Nanobody variants against a Sphingomonas Rap1a domain protein

The target is a Rap1a immunity protein domain-containing protein from an unclassified Sphingomonas: MRTGWVVAVALICAPAGAQAMSVGEFLNKANALKAKGIFAMGSPDIKLLQSEMKGVSDAYRADLTAAQQAGRTPHSCPPPVGKARIGAKELLAEFEAIPAAQRGMSVKAAFYAMMKKRFPC

The starting nanobody, numbered sequentially along the chain, is: QVQLVESGGGMVQPGGSLRLSCAASGFTFSDYDASWVRRAPGKGPEWVSVISKDSSTINYADSVKGRFTISRDNAKNTLYLQMNSLKPEDTALYYCAALNVDLLRLHWGQGTQVTVSS

The predicted pose of the binder on its target:
Amino acid sequence: MRTGWVVAVALICAPAGAQAMSVGEFLNKANALKAKGIFAMGSPDIKLLQSEMKGVSDAYRADLTAAQQAGRTPHSCPPPVGKARIGAKELLAEFEAIPAAQRGMSVKAAFYAMMKKRFPC
Amino acid sequence: QVQLVESGGGMVQPGGSLRLSCAASGFTFSDYDASWVRRAPGKGPEWVSVISKDSSTINYADSVKGRFTISRDNAKNTLYLQMNSLKPEDTALYYCAALNVDLLRLHWGQGTQVTVSS
Repeated sequence: MRTGWVVAVALICAPAGAQAMSVGEFLNKANALKAKGIFAMGSPDIKLLQSEMKGVSDAYRADLTAAQQAGRTPHSCPPPVGKARIGAKELLAEFEAIPAAQRGMSVKAAFYAMMKKRFPC
Repeated sequence: QVQLVESGGGMVQPGGSLRLSCAASGFTFSDYDASWVRRAPGKGPEWVSVISKDSSTINYADSVKGRFTISRDNAKNTLYLQMNSLKPEDTALYYCAALNVDLLRLHWGQGTQVTVSS
């Protein structure tokens, strides 16, 4: 009865913080890239940070779609894809506004909190 | 949509020359630093040259210094690589890249093949 599907969602039981990128780590890498300027193109961190944000954004949109299909209240109510862009500048400013003591939180959690604040239902 | 489209690749004998172009569209190219990156068969990517958005900073990999010249024309949204004195080890797929580090935006082209052989 305990199918590997639902209880192998015991993937959820893995310490998410151990594998998830924190806001602090994200900011440290982003600031190191800015310090490199033109030479940042050789850094693997550009792709790493872009992949993190793509993964978070894709998960966010999938959660909204799943809520809509289930008839449930969505997490937040953003404009349609492509109509309201949260640029990297705005994102970094939101992350930098998080007190240093709280930057252990994941980028995903911080992004969701930002989207809820900006686009309440 | 964002595009970077490379052209000018081909086959050439050792000692020959090629000029690569990269046409940018769908974004403000003049806000981006640009580079050429190559991938030789069976190898990882190697950056070749980089040029700042205003052309004030230019750098080359040691393996191409004195033979390759990077340039850009922001009015035409185009990046160039002049390749002289080509060697068999320059054989690779050459990609154009554009980076705005302040926006954390990195765009890649599809690549153009350069083959240097007798």

All structures and changes in binding described here are predictions, not measurements.

The first design carries A98P+L106H in the nanobody's CDR3, and predicted affinity falls. Beforehand, A98 only grazes target M41, while L106 rests on target I46. The variant cannot be placed reliably, so its contacts are unknown. Proline may distort the base of the loop, or histidine may suit isoleucine poorly.

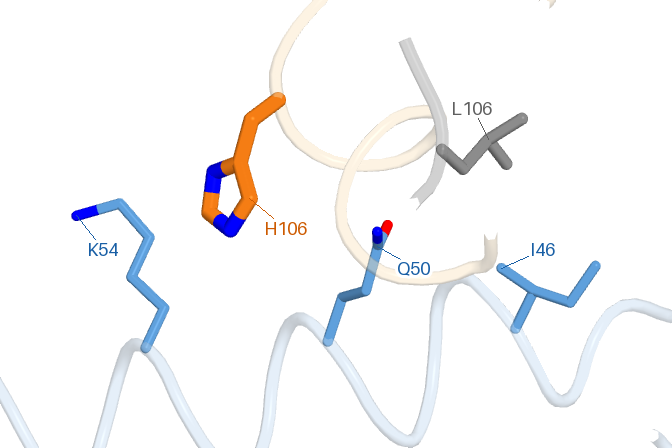
L106H is overlaid on the earlier pose near target I46, Q50 and K54, with the old side chain gray, the new one orange and target residues blue. The close-ups each come from a single predicted structure, whose polar contacts are dashed; the text follows the consensus of the predictions, so the two can differ.

V50T+L99F is predicted to weaken binding. In the starting design, V50 of CDR2 lies against target I38, and L99 of CDR3 fits among target A40, M41 and I46. No dependable pose emerges for the variant. Threonine adds a hydroxyl at a greasy contact and phenylalanine needs more room than leucine, so either could be responsible.

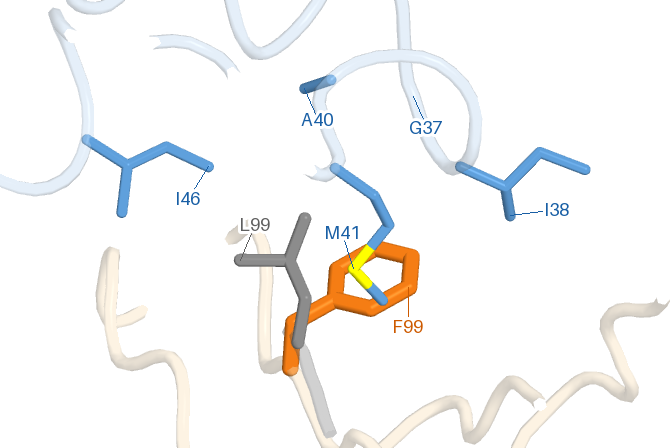
L99F is shown with target I38, A40, M41 and I46.

With D102Y+R105Y in CDR3, predicted binding is weaker. Both original residues are peripheral, D102 brushing target K34 and L92, and R105 brushing target Q50. Two charges give way to two large rings, but with the new pose uncertain, the contacts do not explain the loss.

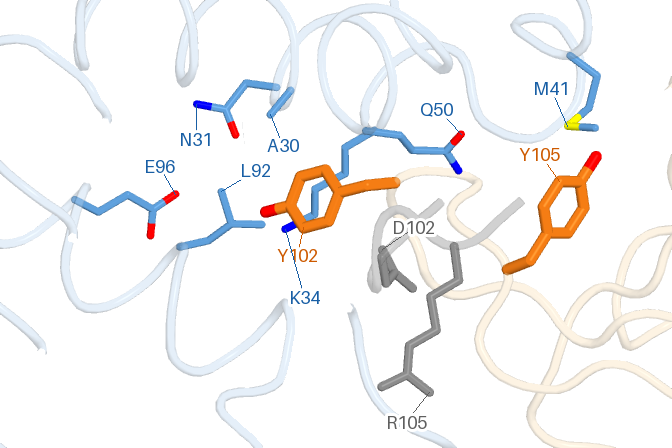
D102Y+R105Y is shown with target residues including K34, Q50 and L92.

L99S on its own is disfavored by the calculation, which finds no convincing way to seat the variant. Serine is short and polar, and probably cannot fill the space that leucine occupies among target A40, M41 and I46. As a single swap, this is direct evidence that the leucine matters.

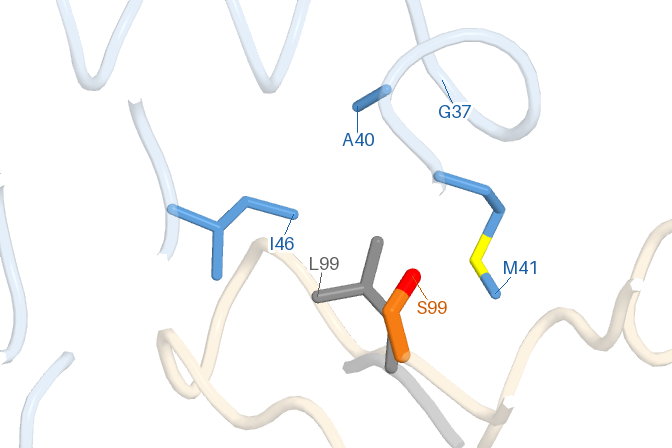
L99S appears beside target A40, M41 and I46.

The next design combines D33Y+D102I, and the modelled interface deteriorates. D33 in CDR1 starts out against target I38, and D102 lies at the edge near target K34. Both replacements are more hydrophobic and each removes a negative charge, but there is no trustworthy pose to show which does the harm.

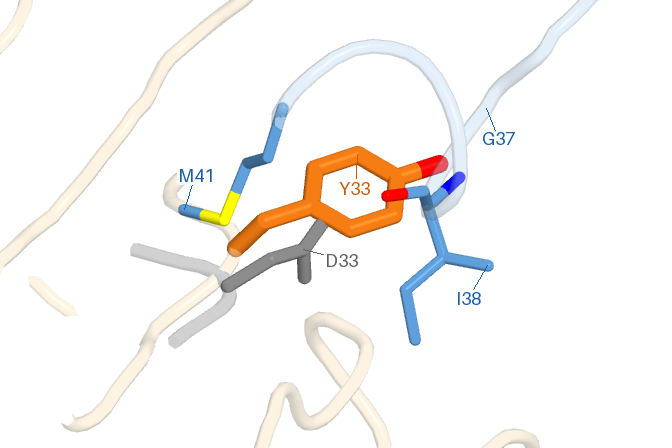
D33Y is shown with target G37, I38 and M41.

Predicted affinity falls with L104S+L106Q. The nanobody's L104 nestles against target F26, L49 and L92, with a backbone hydrogen bond to target Q50, while L106 covers target I46. The variant's placement is unresolved, but two polar side chains would plausibly give up much of this hydrophobic contact.

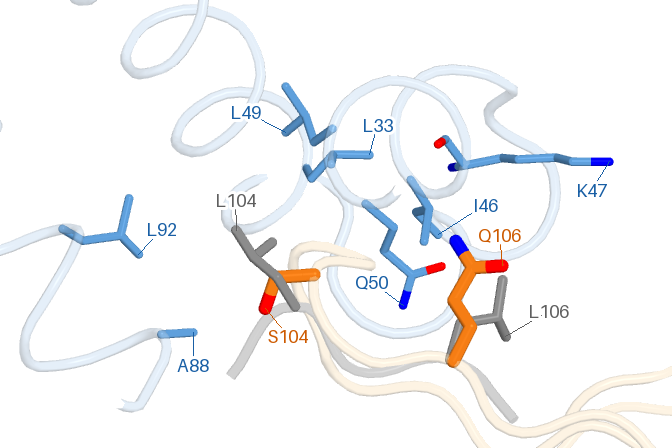
L104S+L106Q is overlaid on the earlier pose near target I46, L49, Q50 and L92.

For S52W+A98Y, predicted binding is weaker. S52 in CDR2 and A98 in CDR3 only just reach target I38 and M41, respectively. Large aromatics may not fit where these small residues sit, although the pose is too uncertain to confirm crowding. The starting sequence is still the working design.

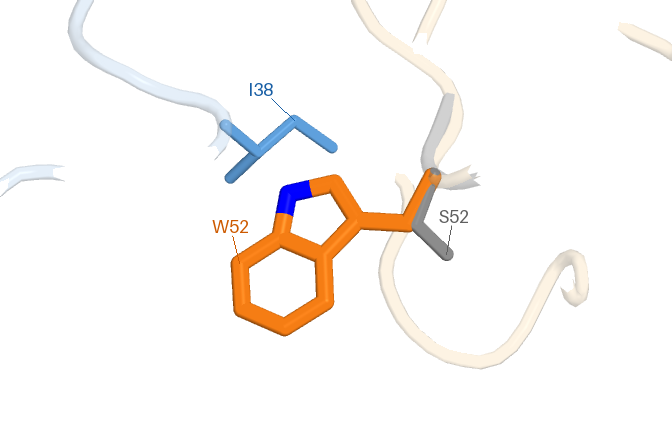
S52W is overlaid on the earlier pose beside target I38.

D102Q leaves predicted affinity about the same. Where aspartate skims target K34 and L92, the longer glutamine lies against that lysine. Closer packing may offset the lost charge attraction, or the position may simply matter little. The swap is not kept.

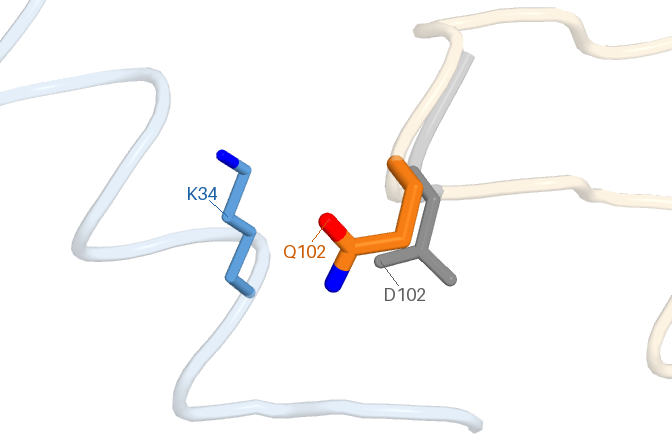
D102Q is shown beside target K34.

With L103E in CDR3, predicted affinity rises sharply. Leucine makes only glancing contact with target A88 and K89, whereas glutamate hydrogen-bonds to the backbone of A88. The nanobody's L104 also settles against that alanine. Target A88 lies where a loop enters a helix, and such sites often expose backbone NH groups, which would suit a carboxylate. This becomes the working design.

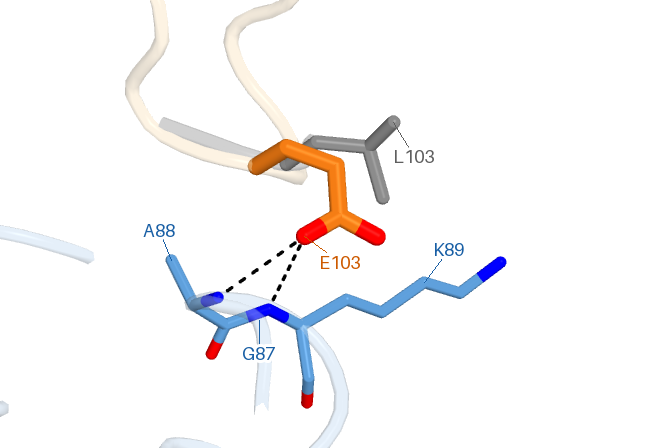
L103E is shown with target G87, A88 and K89.

Adding N59F+D102N is predicted to strengthen binding. In the working design, N59 of CDR2 hardly reaches target F39, but phenylalanine packs against that ring. N102 keeps the same faint contacts as aspartate. Elsewhere, T57 takes over from D33 against target I38, and E103 comes near the like charge of target E90. The aromatic pairing is the likelier source of the gain, though the swaps are not separated. Both are carried forward.

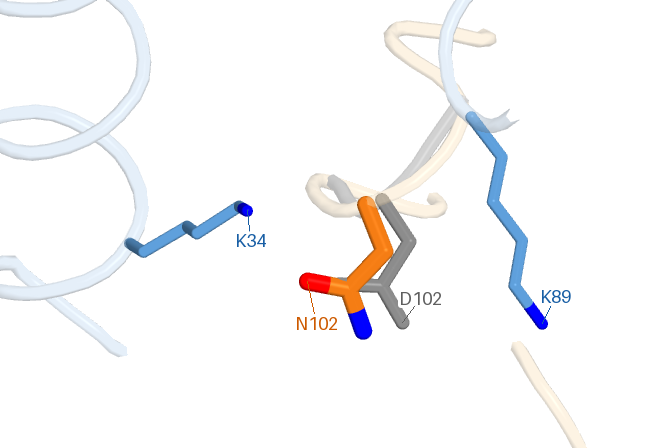
D102N appears with target K34 and K89.

A34S+R105A makes little difference to predicted binding. Before and after, position 34 in CDR1 grazes target M41 and position 105 grazes target Q50, while D33 regains its contact with target I38. The long arginine seems to contribute little, and the working design stays as it is.

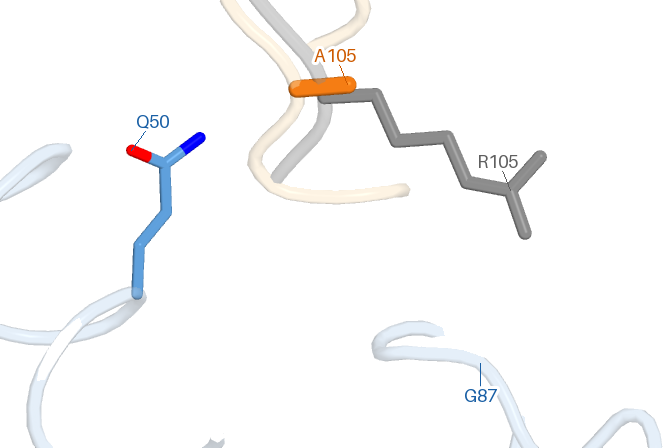
R105A is shown with target Q50 and G87.

The calculation disfavors D33E+L106I. Glutamate lies against target I38, which aspartate only brushes in the working design, and isoleucine keeps the contact with target I46. The contacts offer no clear explanation, though pressing a carboxylate onto a hydrophobic side chain may carry a cost.

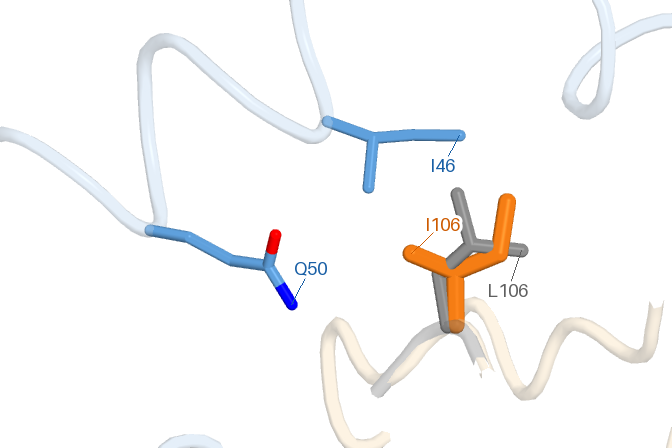
L106I is shown beside target I46 and Q50.

With D33Y+V101K, predicted affinity falls steeply. V101 in CDR3 sits against target L33 and K34, and the nanobody's D33 lightly touches target G37, I38 and M41. The variant has no reliable pose. A lysine at 101 would face a leucine and another positive charge, an unpromising match, but the tyrosine may share the blame.

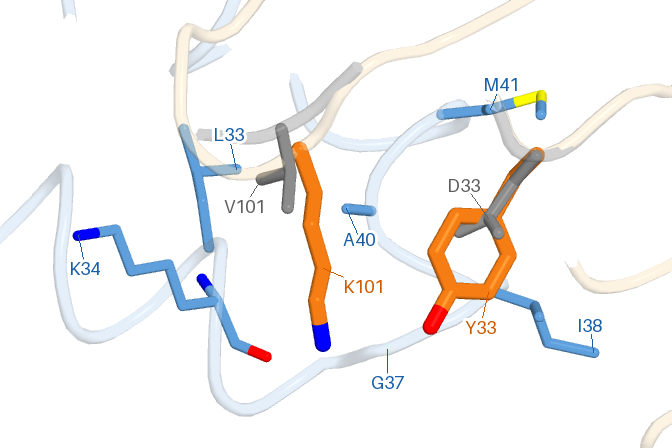
D33Y+V101K is overlaid on the earlier pose near target L33, K34, G37 and I38.

The modelled interface improves with N102D+L104I. Isoleucine retains the leucine's current contacts with target L49, M53 and A88 and the backbone hydrogen bond to target Q50, and it adds target I46. The restored D102 stays peripheral, while E103 bonds to the backbone of target A88 and is no longer close to target E90. Isoleucine's shape may fit this hydrophobic patch better, though neither swap is tested alone. Both enter the working design.

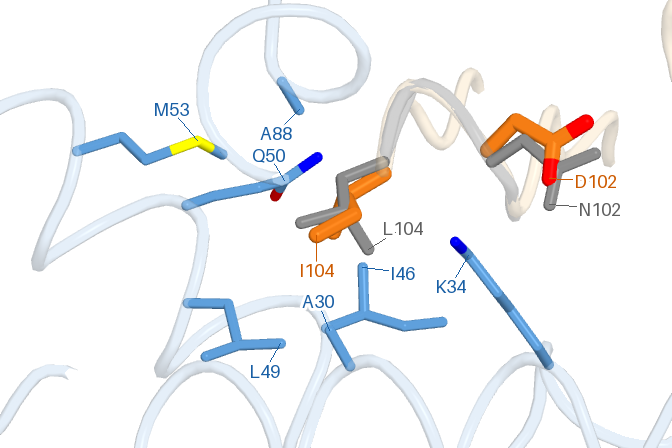
N102D+L104I is shown with target K34, I46, L49, Q50, M53 and A88.

S52T+L99K is predicted to weaken binding greatly, and the variant cannot be positioned with confidence. S52 is marginal to target I38, whereas L99 sits among target A40, M41 and I46. Burying a charge there is the more plausible cause, in keeping with L99S, although threonine's part is unknown.

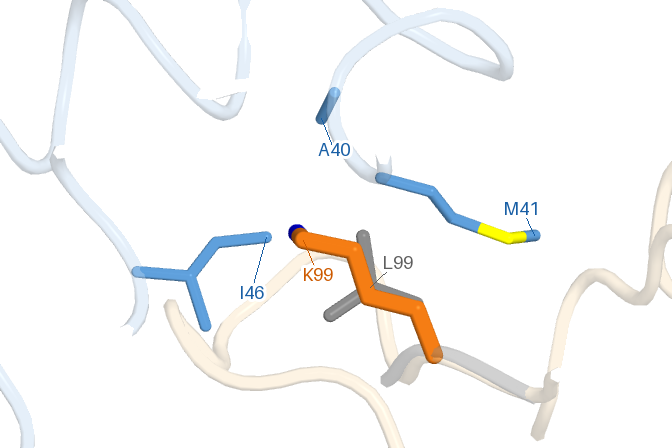
L99K is overlaid on the earlier pose among target A40, M41 and I46.

Predicted binding is weaker with S35F in CDR1. Serine rests on target M41, and phenylalanine reaches both that residue and target I38. The nanobody's D33 and W108 gain contacts with I38 and M41, respectively, but its framework W47 loses target M41 and G42, and its T57 loses target I38. The ring appears to make room by displacing useful packing.

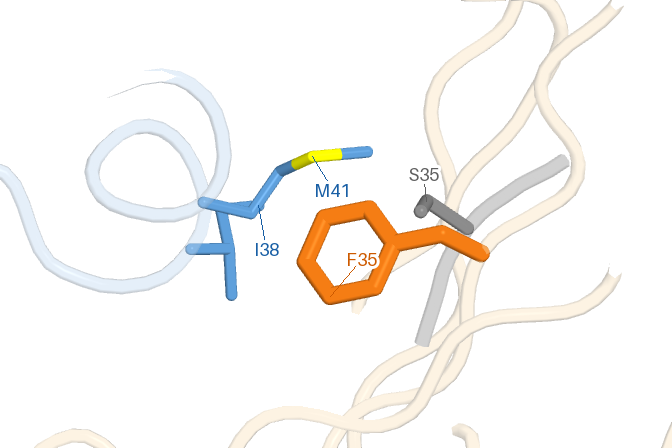
S35F is shown with target I38 and M41.

D33G+L99V lowers predicted affinity. Glycine, like aspartate, makes little contact. Valine keeps target M41 and picks up I38 but gives up A40 and I46, while V101 gains target G37 and I104 gains target F26. Valine may be too short to span the leucine's site, and glycine may loosen CDR1.

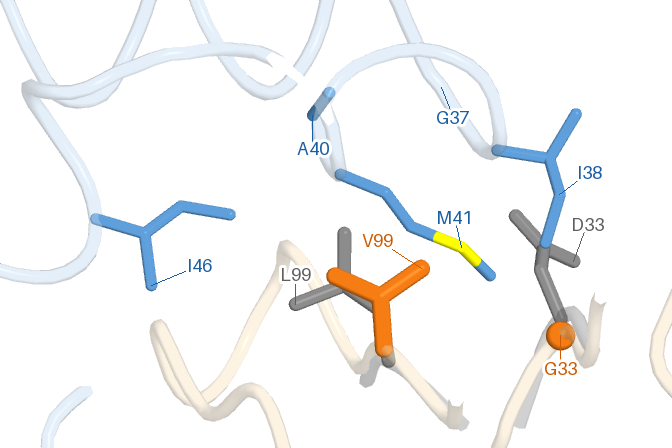
D33G+L99V appears with target G37, I38, A40, M41 and I46.

With D33Y+R105Q, the modelled interface deteriorates. Tyrosine lies against target G37 and I38, which aspartate only skims, and glutamine stays as loosely associated with target Q50 as arginine is. The contacts do not account for the loss. Every design that alters the nanobody's D33 fares worse, but always with a second swap present.

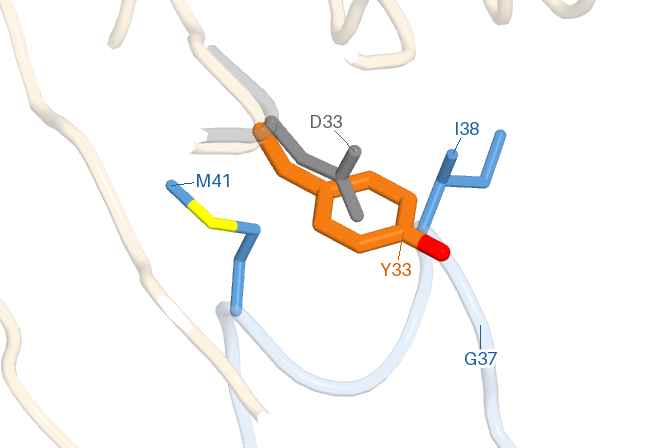
D33Y is shown beside target G37, I38 and M41.

S52K+L106G leaves predicted binding essentially unchanged and is not kept. Lysine finds no steady partner where serine brushes target I38, and glycine gives up most of the contact with target I46. The nanobody's S35 shifts from target M41 to I38, W47 trades target G42 for I38 and F39, and T57 leaves target I38. This rearrangement may compensate for the missing leucine.

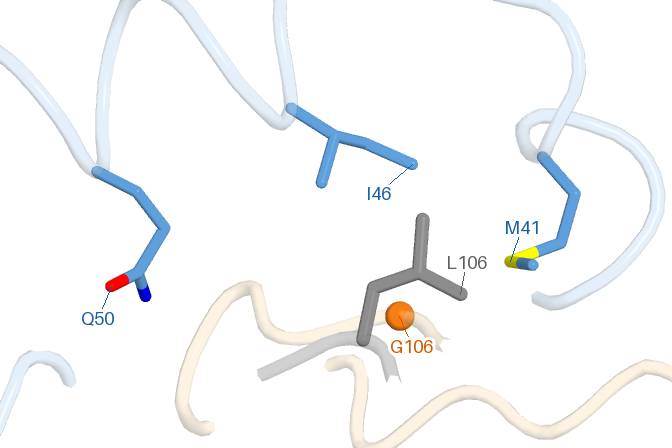
L106G is shown with target M41, I46 and Q50.

The best design overall carries N59F+L103E+L104I, with a confidently modelled interface and much stronger predicted binding than the start: QVQLVESGGGMVQPGGSLRLSCAASGFTFSDYDASWVRRAPGKGPEWVSVISKDSSTIFYADSVKGRFTISRDNAKNTLYLQMNSLKPEDTALYYCAALNVDEIRLHWGQGTQVTVSS

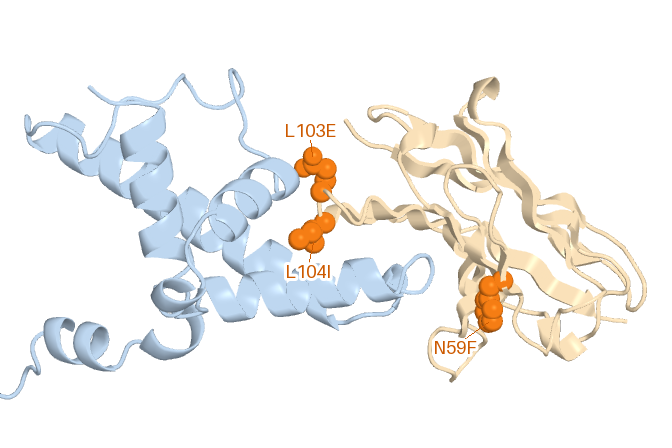
The whole final complex is shown with the target pale blue, the nanobody pale orange and the side chains that differ from the start as orange spheres.

The predictions favor a largely hydrophobic CDR3 with one well-placed carboxylate. That means leucine at 99 against target A40, M41 and I46, valine at 101 against target L33 and K34, and isoleucine at 104 against target I46, L49, M53 and A88. Glutamate at 103, bonding to the backbone of target A88 and K89, gives the clearest single gain. Outside CDR3, the favored design sets F59 against target F39, V50 and T57 against target I38, and a small S35 alongside W47 on target M41.

Nanobody positions 102, 105 and 106 tolerate some swaps, though not every combination. The calculations argue against replacing L99 or putting a large ring at 35 and, less directly, against lysine at 101, serine at 104 or changes to D33. Extra contact alone does not reliably raise predicted affinity, particularly when it displaces existing packing.